Engineer: A methionine sits on an exposed strand of our target, the Escherichia coli antitoxin MqsA. How does the starting design, a 65-residue minibinder, meet the surface around it?

The target sequence is: MKCPVCHQGEMVSGIKDIPYTFRGRKTVLKGIHGLYCVHCEESIMNKEESDAFMAQVKAFRASVNAETVAPEFIVKVRKKLSLTQKEASEIFGGGVNAFSRYEKGNAQPHPSTIKLLRVLDKHPELLNEIR

The starting binder is: QNYFPYGRLLKPILFLSATKPTPEEIEEARKAFEEQEKKVKNEDQREMYNQWYELFQEVVEDLKQ

Predicted starting complex, target first:
């Protein structure tokens, strides 16, 4: 089959491993099947191959998101510490409206902040060490 | 044939995902998707394009964090 992009190369069947990054986490998407041009390096896939690729991407993104913290947890810890969203943003960083965004699900805190919130959930008295 | 030429869309997705791209680099990626949308000719290609475009939008949204 002639390449539908450059019209010069032959398309050959191949399997490639593709690196992918999401929220600073890296993986390799393995066994991505497709047709590859020997001349221009363009690649094409059919619907089944595209669906398989997207399934791997979605699975990785879901696994990374499962390691994140729920907005409800962030609200719980902030209220346990008797902090307003403004006070929490000042203490924990992330910018002026950070906790508003975290609690709406529009952003995730930095991993170090997540770890600190988990510690403070168990040991709220330790807030005195960081304010 | 229901082939989808994804290589030109994948490179910008991987680049935007792994780096701190400039607004110009993001716009370049958007143009690649606009060009590919004009070539969509059937339902299978439309479904594949929509999935790939949704991924692009998610990657751009991820950059705001």
């Amino acid at each position: 089959m002639k390449c539908p992009v450059c019209h010069q190369g032959e398309m050959v069947s191949g399997i490639k491993d593709i690196p992918y990054t999401f929220r600073g986490r890296k993986t390799v998407l393995k066994g991505i099947h497709g047709l590859y041009c020997v001349h221009c390096e363009e690649s094409i896939m059919n619907k089944e191959e595209s669906d398989a690729f997207m399934a791997q991407v979605k699975a990785f993104r879901a696994s990374v998101n499962a390691e994140t913290v729920a907005p409800e947890f962030i609200v719980k810890v902030r209220k346990k510490l008797s902090l307003t969203q403004k006070e929490a943003s000042e203490i924990f960083g992330g910018g002026v409206n950070a906790f508003s965004r975290y609690e709406k699900g529009n952003a995730q805190p930095h991993p170090s902040t997540i770890k600190l919130l988990r510690v403070l959930d168990k040991h709220p008295e330790l807030l005195n060490e960081i304010r | 044939q229901n082939y989808f030429p994804y290589g030109r869309l994948l490179k910008p997705i991987l680049f935007l995902s792994a780096t701190k791209p400039t607004p110009e680099e993001i716009e370049e990626a958007r143009k690649a998707f606009e060009e590919q949308e004009k070539k969509v000719k059937n339902e299978d290609q439309r479904e594949m394009y929509n999935q790939w475009y949704e991924l692009f939008q998610e990657v751009v949204e991820d950059l705001k964090q």

Analyst: All structures and outcomes here are computed, not measured. That methionine is target M45. The binder's short strand and the following loop pair with the backbone of target M45 and S43. Its first helix reaches target E42, I18 and Y20, while its third lies along the target helix that carries K47, F53, M54 and R61. Each step is compared with the reference, the best design so far.

Engineer: What does R8Y do in the binder's first helix?

Analyst: It is predicted to be neutral. The arginine forms a salt bridge with target E42. Tyrosine gives that up, keeps the backbone hydrogen bond to E42 and leans against target V5. Either the new contact compensates or the salt bridge contributes little.

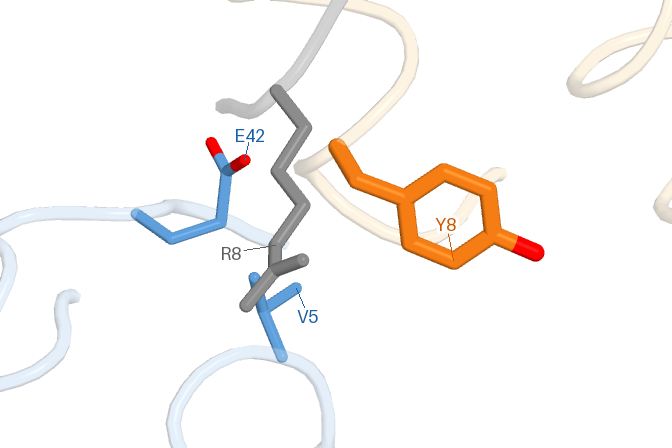
Binder swap R8Y, with the old side chain gray, the new one orange, and target V5 and E42 blue. These views use one predicted model apiece and draw its polar contacts as dashes; some don't hold up in repeat predictions, and the text doesn't count them.

Engineer: And Y3L, on the binder's strand?

Analyst: The prediction is neutral. Tyrosine spreads over target L35, I44, M45 and N46, whereas leucine holds only I44. The ring's broad coverage therefore seems dispensable.

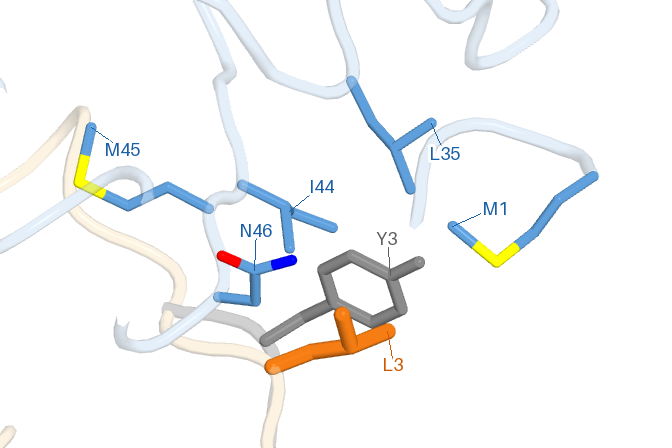
Binder swap Y3L beside target L35, I44, M45 and N46.

Engineer: What about Y3V at the same place?

Analyst: That is also predicted to be neutral. Valine, a branched residue that generally suits strands, rests on target I44 and N46 but lets go of L35 and M45. The starting design remains the reference.

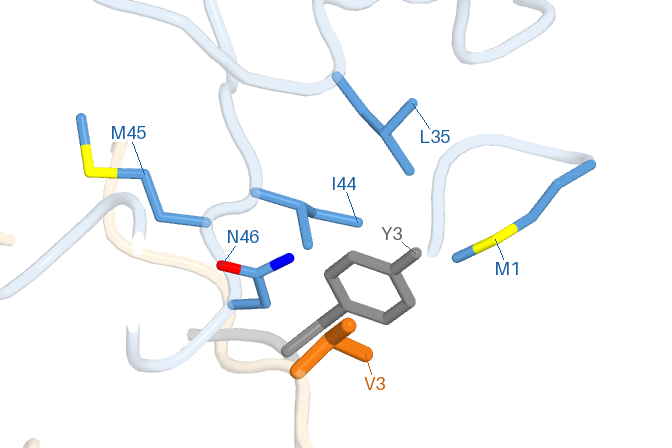
Binder swap Y3V with target L35, I44, M45 and N46.

Engineer: How does Q65N fare at the binder's C-terminus?

Analyst: Predicted binding is essentially unchanged. Glutamine only grazes target R23, N106 and A107, and the shorter asparagine only grazes G105 and N106, so there is probably little at stake.

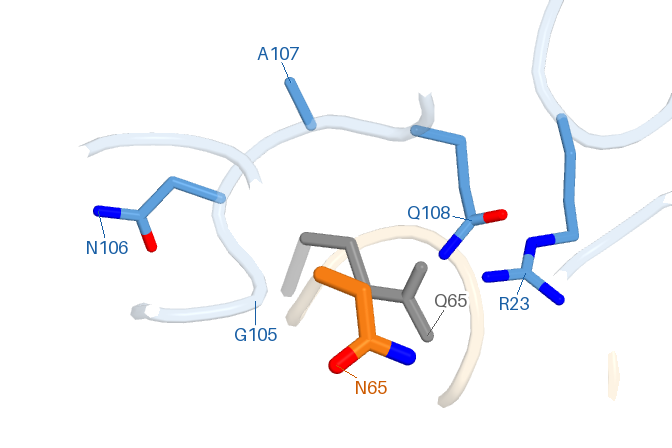
Binder swap Q65N near target R23, G105, N106 and A107.

Engineer: What happens with Y3F+G7N?

Analyst: Together they are predicted to be neutral. Binder F3 trades the tyrosine's packing for a backbone hydrogen bond with target M45, while binder F4 loses its own bond to that residue. At the start of the first helix, N7 bonds to the backbone of target C40 and E41 and lies against E42, but lacks the glycine's bonds to target S43. This looks like an even exchange.

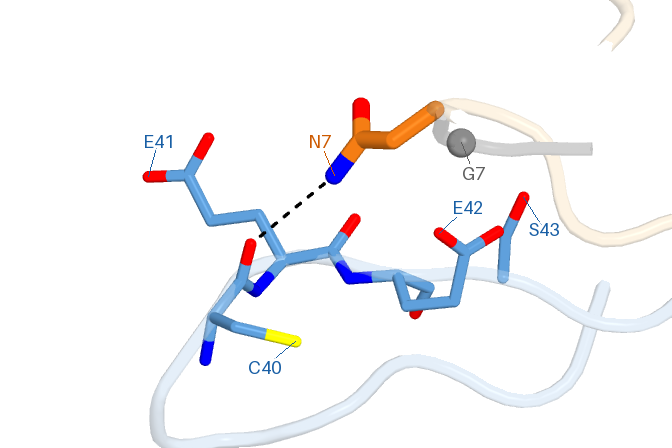
Binder swap G7N among target C40, E41, E42 and S43.

Engineer: What about Q51F in the third helix?

Analyst: This swap comes out neutral in the prediction. Glutamine rests on target M54, and phenylalanine extends that contact to V57 and K58. Meanwhile, binder Y6 shifts away from target Y36, S43 and I44, which may offset any gain.

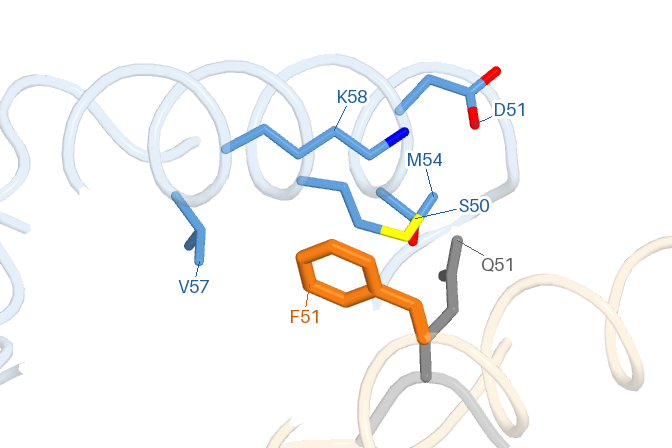
Binder swap Q51F facing target M54, V57 and K58.

Engineer: And R8N, back in the first helix?

Analyst: It is predicted to be neutral. Asparagine loses the salt bridge and merely brushes target V5 and E42. Taken with R8Y, this suggests that the arginine's charge pairing is not essential.

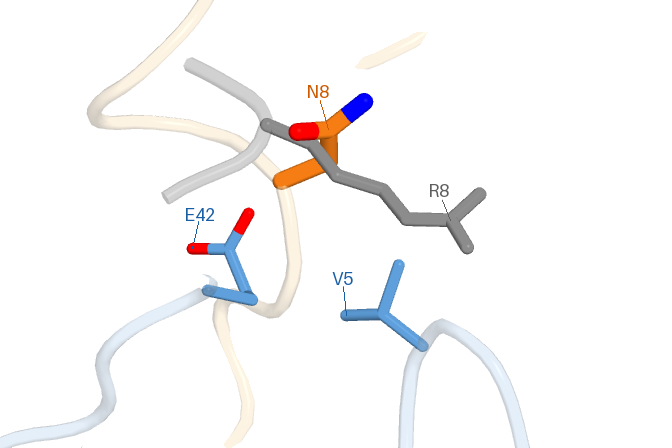
Binder swap R8N near target V5 and E42.

Engineer: What does W52V do in the third helix?

Analyst: It is predicted to be deleterious. Tryptophan lies against target F53 and M54 and hydrogen-bonds to S50, while valine makes no lasting contact with the target. The likely cause is that a small side chain cannot reach across to this hydrophobic patch. The reference keeps W52.

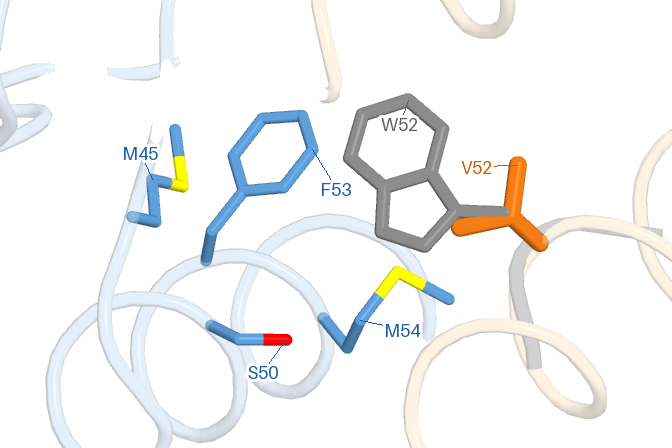
Binder swap W52V opposite target M45, S50, F53 and M54.

Engineer: How about D44Y+W52I?

Analyst: The pair is predicted to be slightly deleterious. Isoleucine still reaches target M54 but loses F53 and the bond to S50. Binder D44 hardly meets target K47, whereas Y44 bonds to the backbone of target M45, and binder F4 loses its bond there. Losing the large ring plausibly hurts again, though this step cannot separate the two swaps.

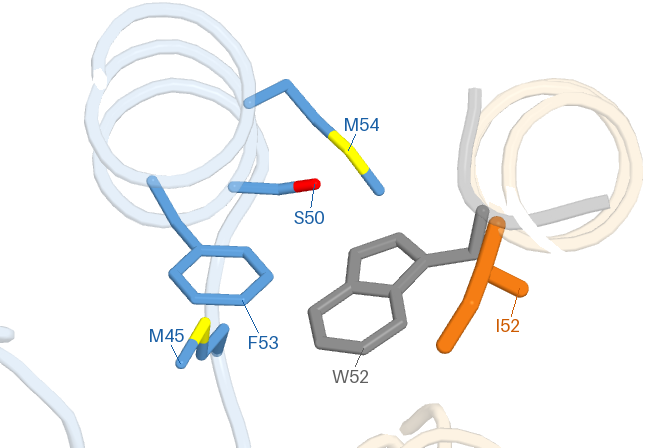
Binder swap W52I with target M45, S50, F53 and M54.

Engineer: What comes of Y6V, in the loop after the binder's strand?

Analyst: Y6V is predicted to be beneficial, and it becomes the reference. Valine keeps the backbone pairing with target S43 and the packing against S43 and M45, while giving up I44 and the hydrogen bond to Y36. Elsewhere, binder P5 settles on target I44, binder M48 reaches target N46, and binder Q51 bonds to target D51, although binder R8 loses its salt bridge. A compact side chain may let the neighbouring segments seat better.

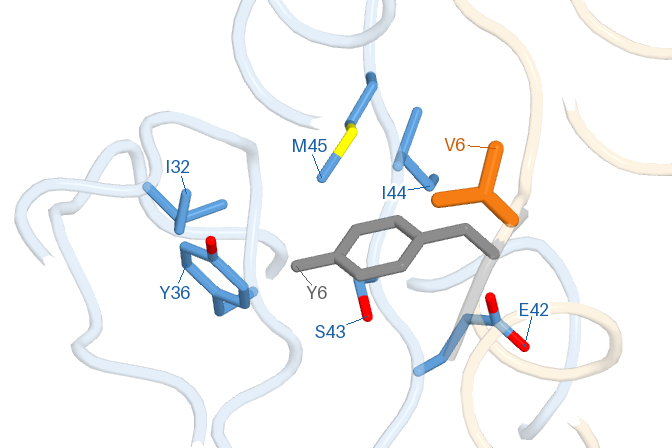
Binder swap Y6V beside target Y36, S43, I44 and M45.

Engineer: On that background, what does F4L+I13L do?

Analyst: The predicted effect is neutral. Binder position 4 pairs with target M45 through its backbone, which leucine does just as phenylalanine does. In the first helix, I13 only skims target Y20 and L13 has no stable contact, so neither side chain appears central.

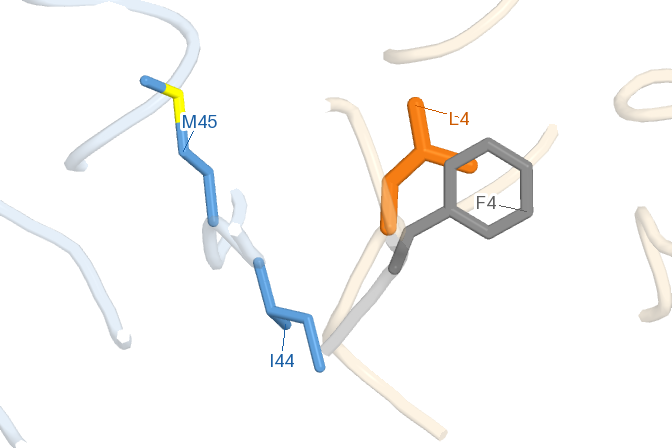
Binder swap F4L alongside target I44 and M45.

Engineer: And Y3Q on the strand?

Analyst: It is predicted to be slightly beneficial, so the reference now carries Y3Q+Y6V. Glutamine stays on target I44 and N46 without the tyrosine's contacts to L35 and M45, and binder W52 gains target M45. A flexible polar side chain may suit this edge, but the contacts don't settle the reason: valine touches the same two residues with a neutral result, albeit on the starting design.

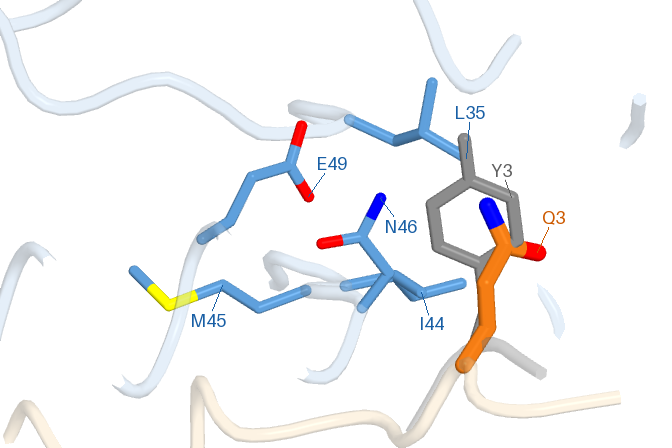
Binder swap Y3Q with target L35, I44, M45, N46 and E49.

Engineer: What about W52F?

Analyst: Here the prediction is neutral. Phenylalanine keeps target F53 and M54, though it drops M45 and the hydrogen bond to S50. Set beside valine and isoleucine, it suggests that an aromatic ring covering both F53 and M54 matters more than that bond. W52 stays.

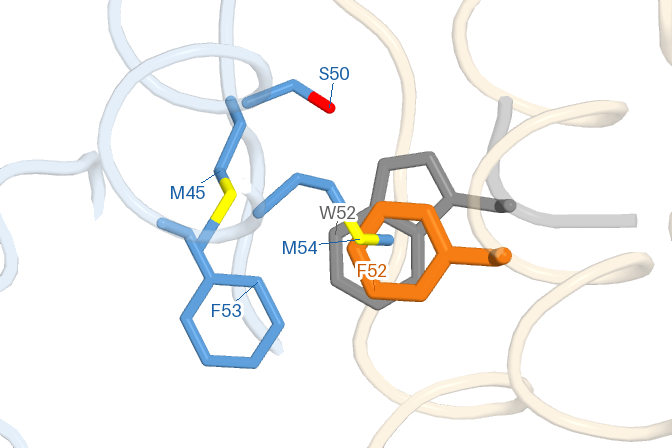
Binder swap W52F against target M45, S50, F53 and M54.

Engineer: How does S17A+D44E turn out?

Analyst: This step is predicted to be neutral. In the first helix, serine and alanine alike sit at the fringe of target Y20 and T21. In the third, the longer E44 reaches target K47 where aspartate has no lasting contact, but binder E47 stops resting on that lysine. One glutamate may simply be standing in for the other.

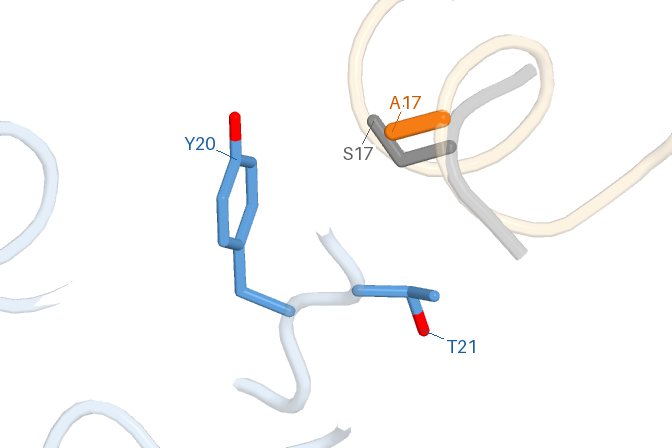
Binder swap S17A near target Y20 and T21.

Engineer: And N2H+K11R?

Analyst: No real change is predicted. Near the binder's N-terminus, histidine brushes target M45, N46 and K47 as lightly as asparagine does. In the first helix, arginine preserves the lysine's packing and salt bridge with target E41, as one would expect when the positive charge is kept.

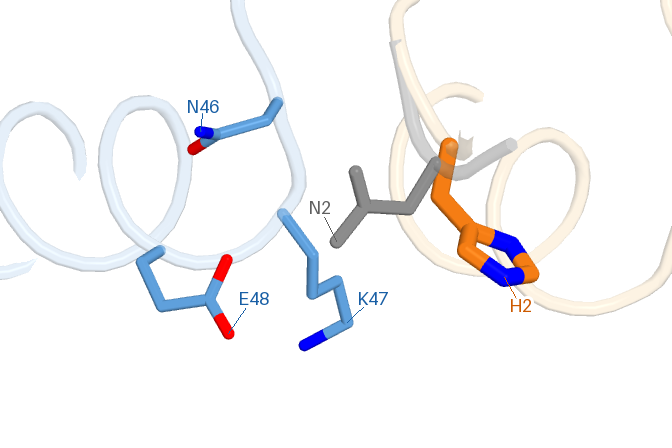
Binder swap N2H near target N46, K47 and E48.

Engineer: What does D44E do alone?

Analyst: By itself it is predicted to be neutral. Glutamate again reaches target K47, which aspartate does not hold, and the contact with target M45 passes from binder W52 to binder M48. The reference is still Y3Q+Y6V.

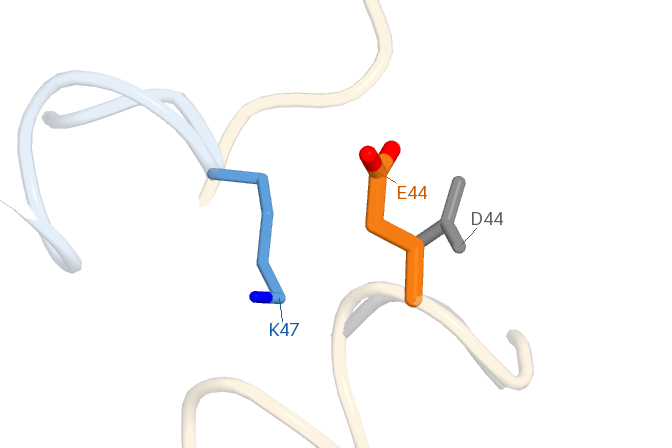
Binder swap D44E beside target K47.

Engineer: What about D44E+M48I, both in the third helix?

Analyst: The combination is predicted to be slightly beneficial, and both swaps enter the reference. This time E44, like the aspartate, has no persistent target contact, and I48 covers target N46, K47 and S50 just as methionine does. Since D44E alone is neutral, M48I probably makes the difference, by itself or together with E44. The contacts don't show why, though a less flexible side chain could cost less to hold in place.

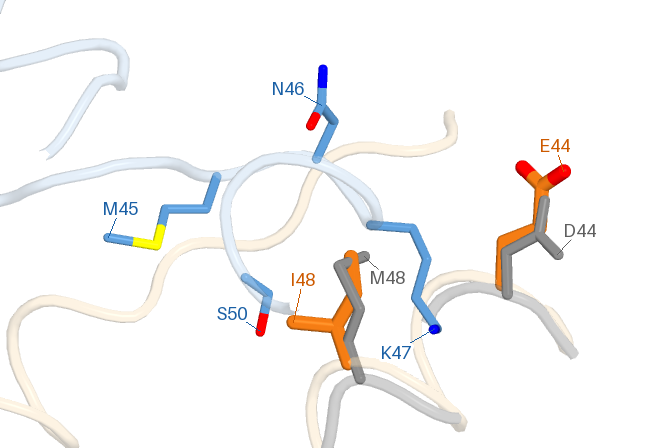
Binder swaps D44E+M48I with target M45, N46, K47 and S50.

Engineer: How does N2K+Q57K compare?

Analyst: It is predicted to be neutral. Binder position 2 still only skirts target M45, N46 and K47, and position 57 in the third helix stays clear of the target with either side chain. The added positive charges seem to find no partner.

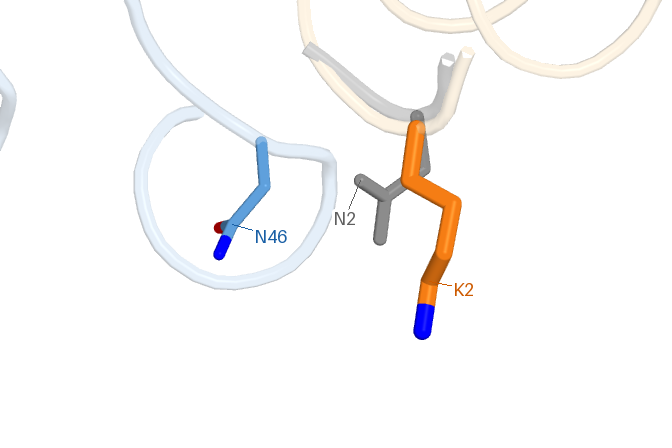
Binder swap N2K near target N46.

Engineer: And L10N+W52F?

Analyst: The prediction for this pair is neutral, and neither is kept. In the first helix, asparagine rests on target F53 as leucine does. Binder F52 retains target M45, F53 and M54 and loses the bond to S50, which again points to the ring as the useful feature.

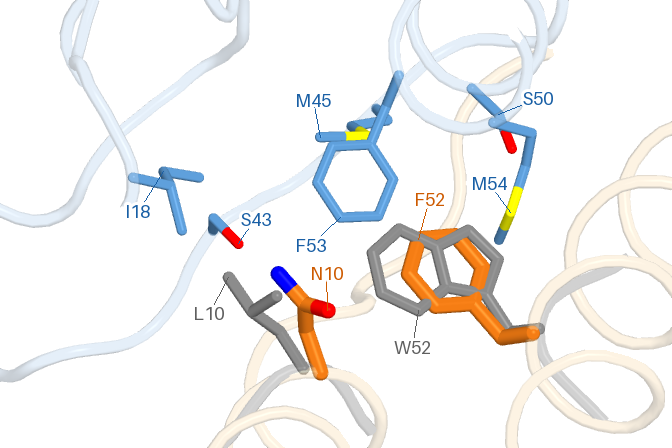
Binder swaps L10N+W52F with target I18, M45, S50, F53 and M54.

Engineer: Which design is best overall?

Analyst: It is the one carrying Y3Q+Y6V+D44E+M48I. Its predicted binding is far better than that of the start, and its interface is modelled with confidence.

Its sequence is: QNQFPVGRLLKPILFLSATKPTPEEIEEARKAFEEQEKKVKNEEQREIYNQWYELFQEVVEDLKQ

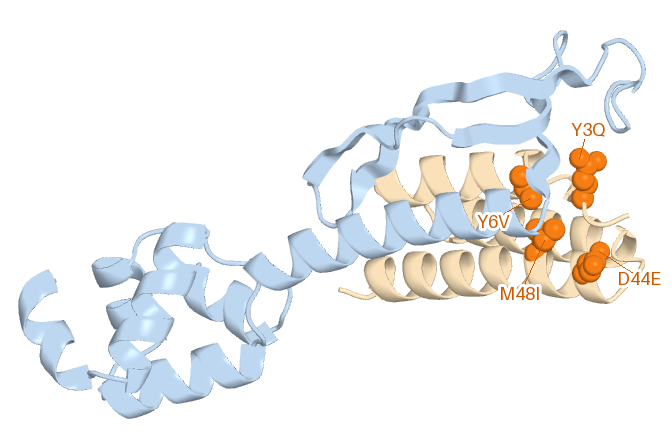
The whole final complex, with the target pale blue, the binder pale orange and the side chains that differ from the start as orange spheres.

Engineer: So what does this target want from a binder?

Analyst: The predictions favor backbone pairing along the target strand, combined with hydrophobic packing on the adjacent helix. Binder F4 pairs with target M45, and binder V6 and G7 pair with target S43. In this stretch, compact valine is preferred to tyrosine at position 6, and glutamine has a slight edge at the tolerant position 3.

On the third helix, they favor an aromatic ring at binder position 52, tryptophan or phenylalanine, over target F53 and M54. Isoleucine at 48, against target N46, K47 and S50, is slightly favored in the company of binder E44. Binder L10, L14 and L55 extend the nonpolar surface. Around it, binder K11 pairs with target E41, and binder E58 and D62 with target R61, although no swap tests removing those charges.

The main thing to avoid is a small aliphatic side chain at binder position 52. Extra bulk at 51, added positive charge at 2 and 57, and the swaps at fringe positions such as 17 and 65 bring no predicted gain.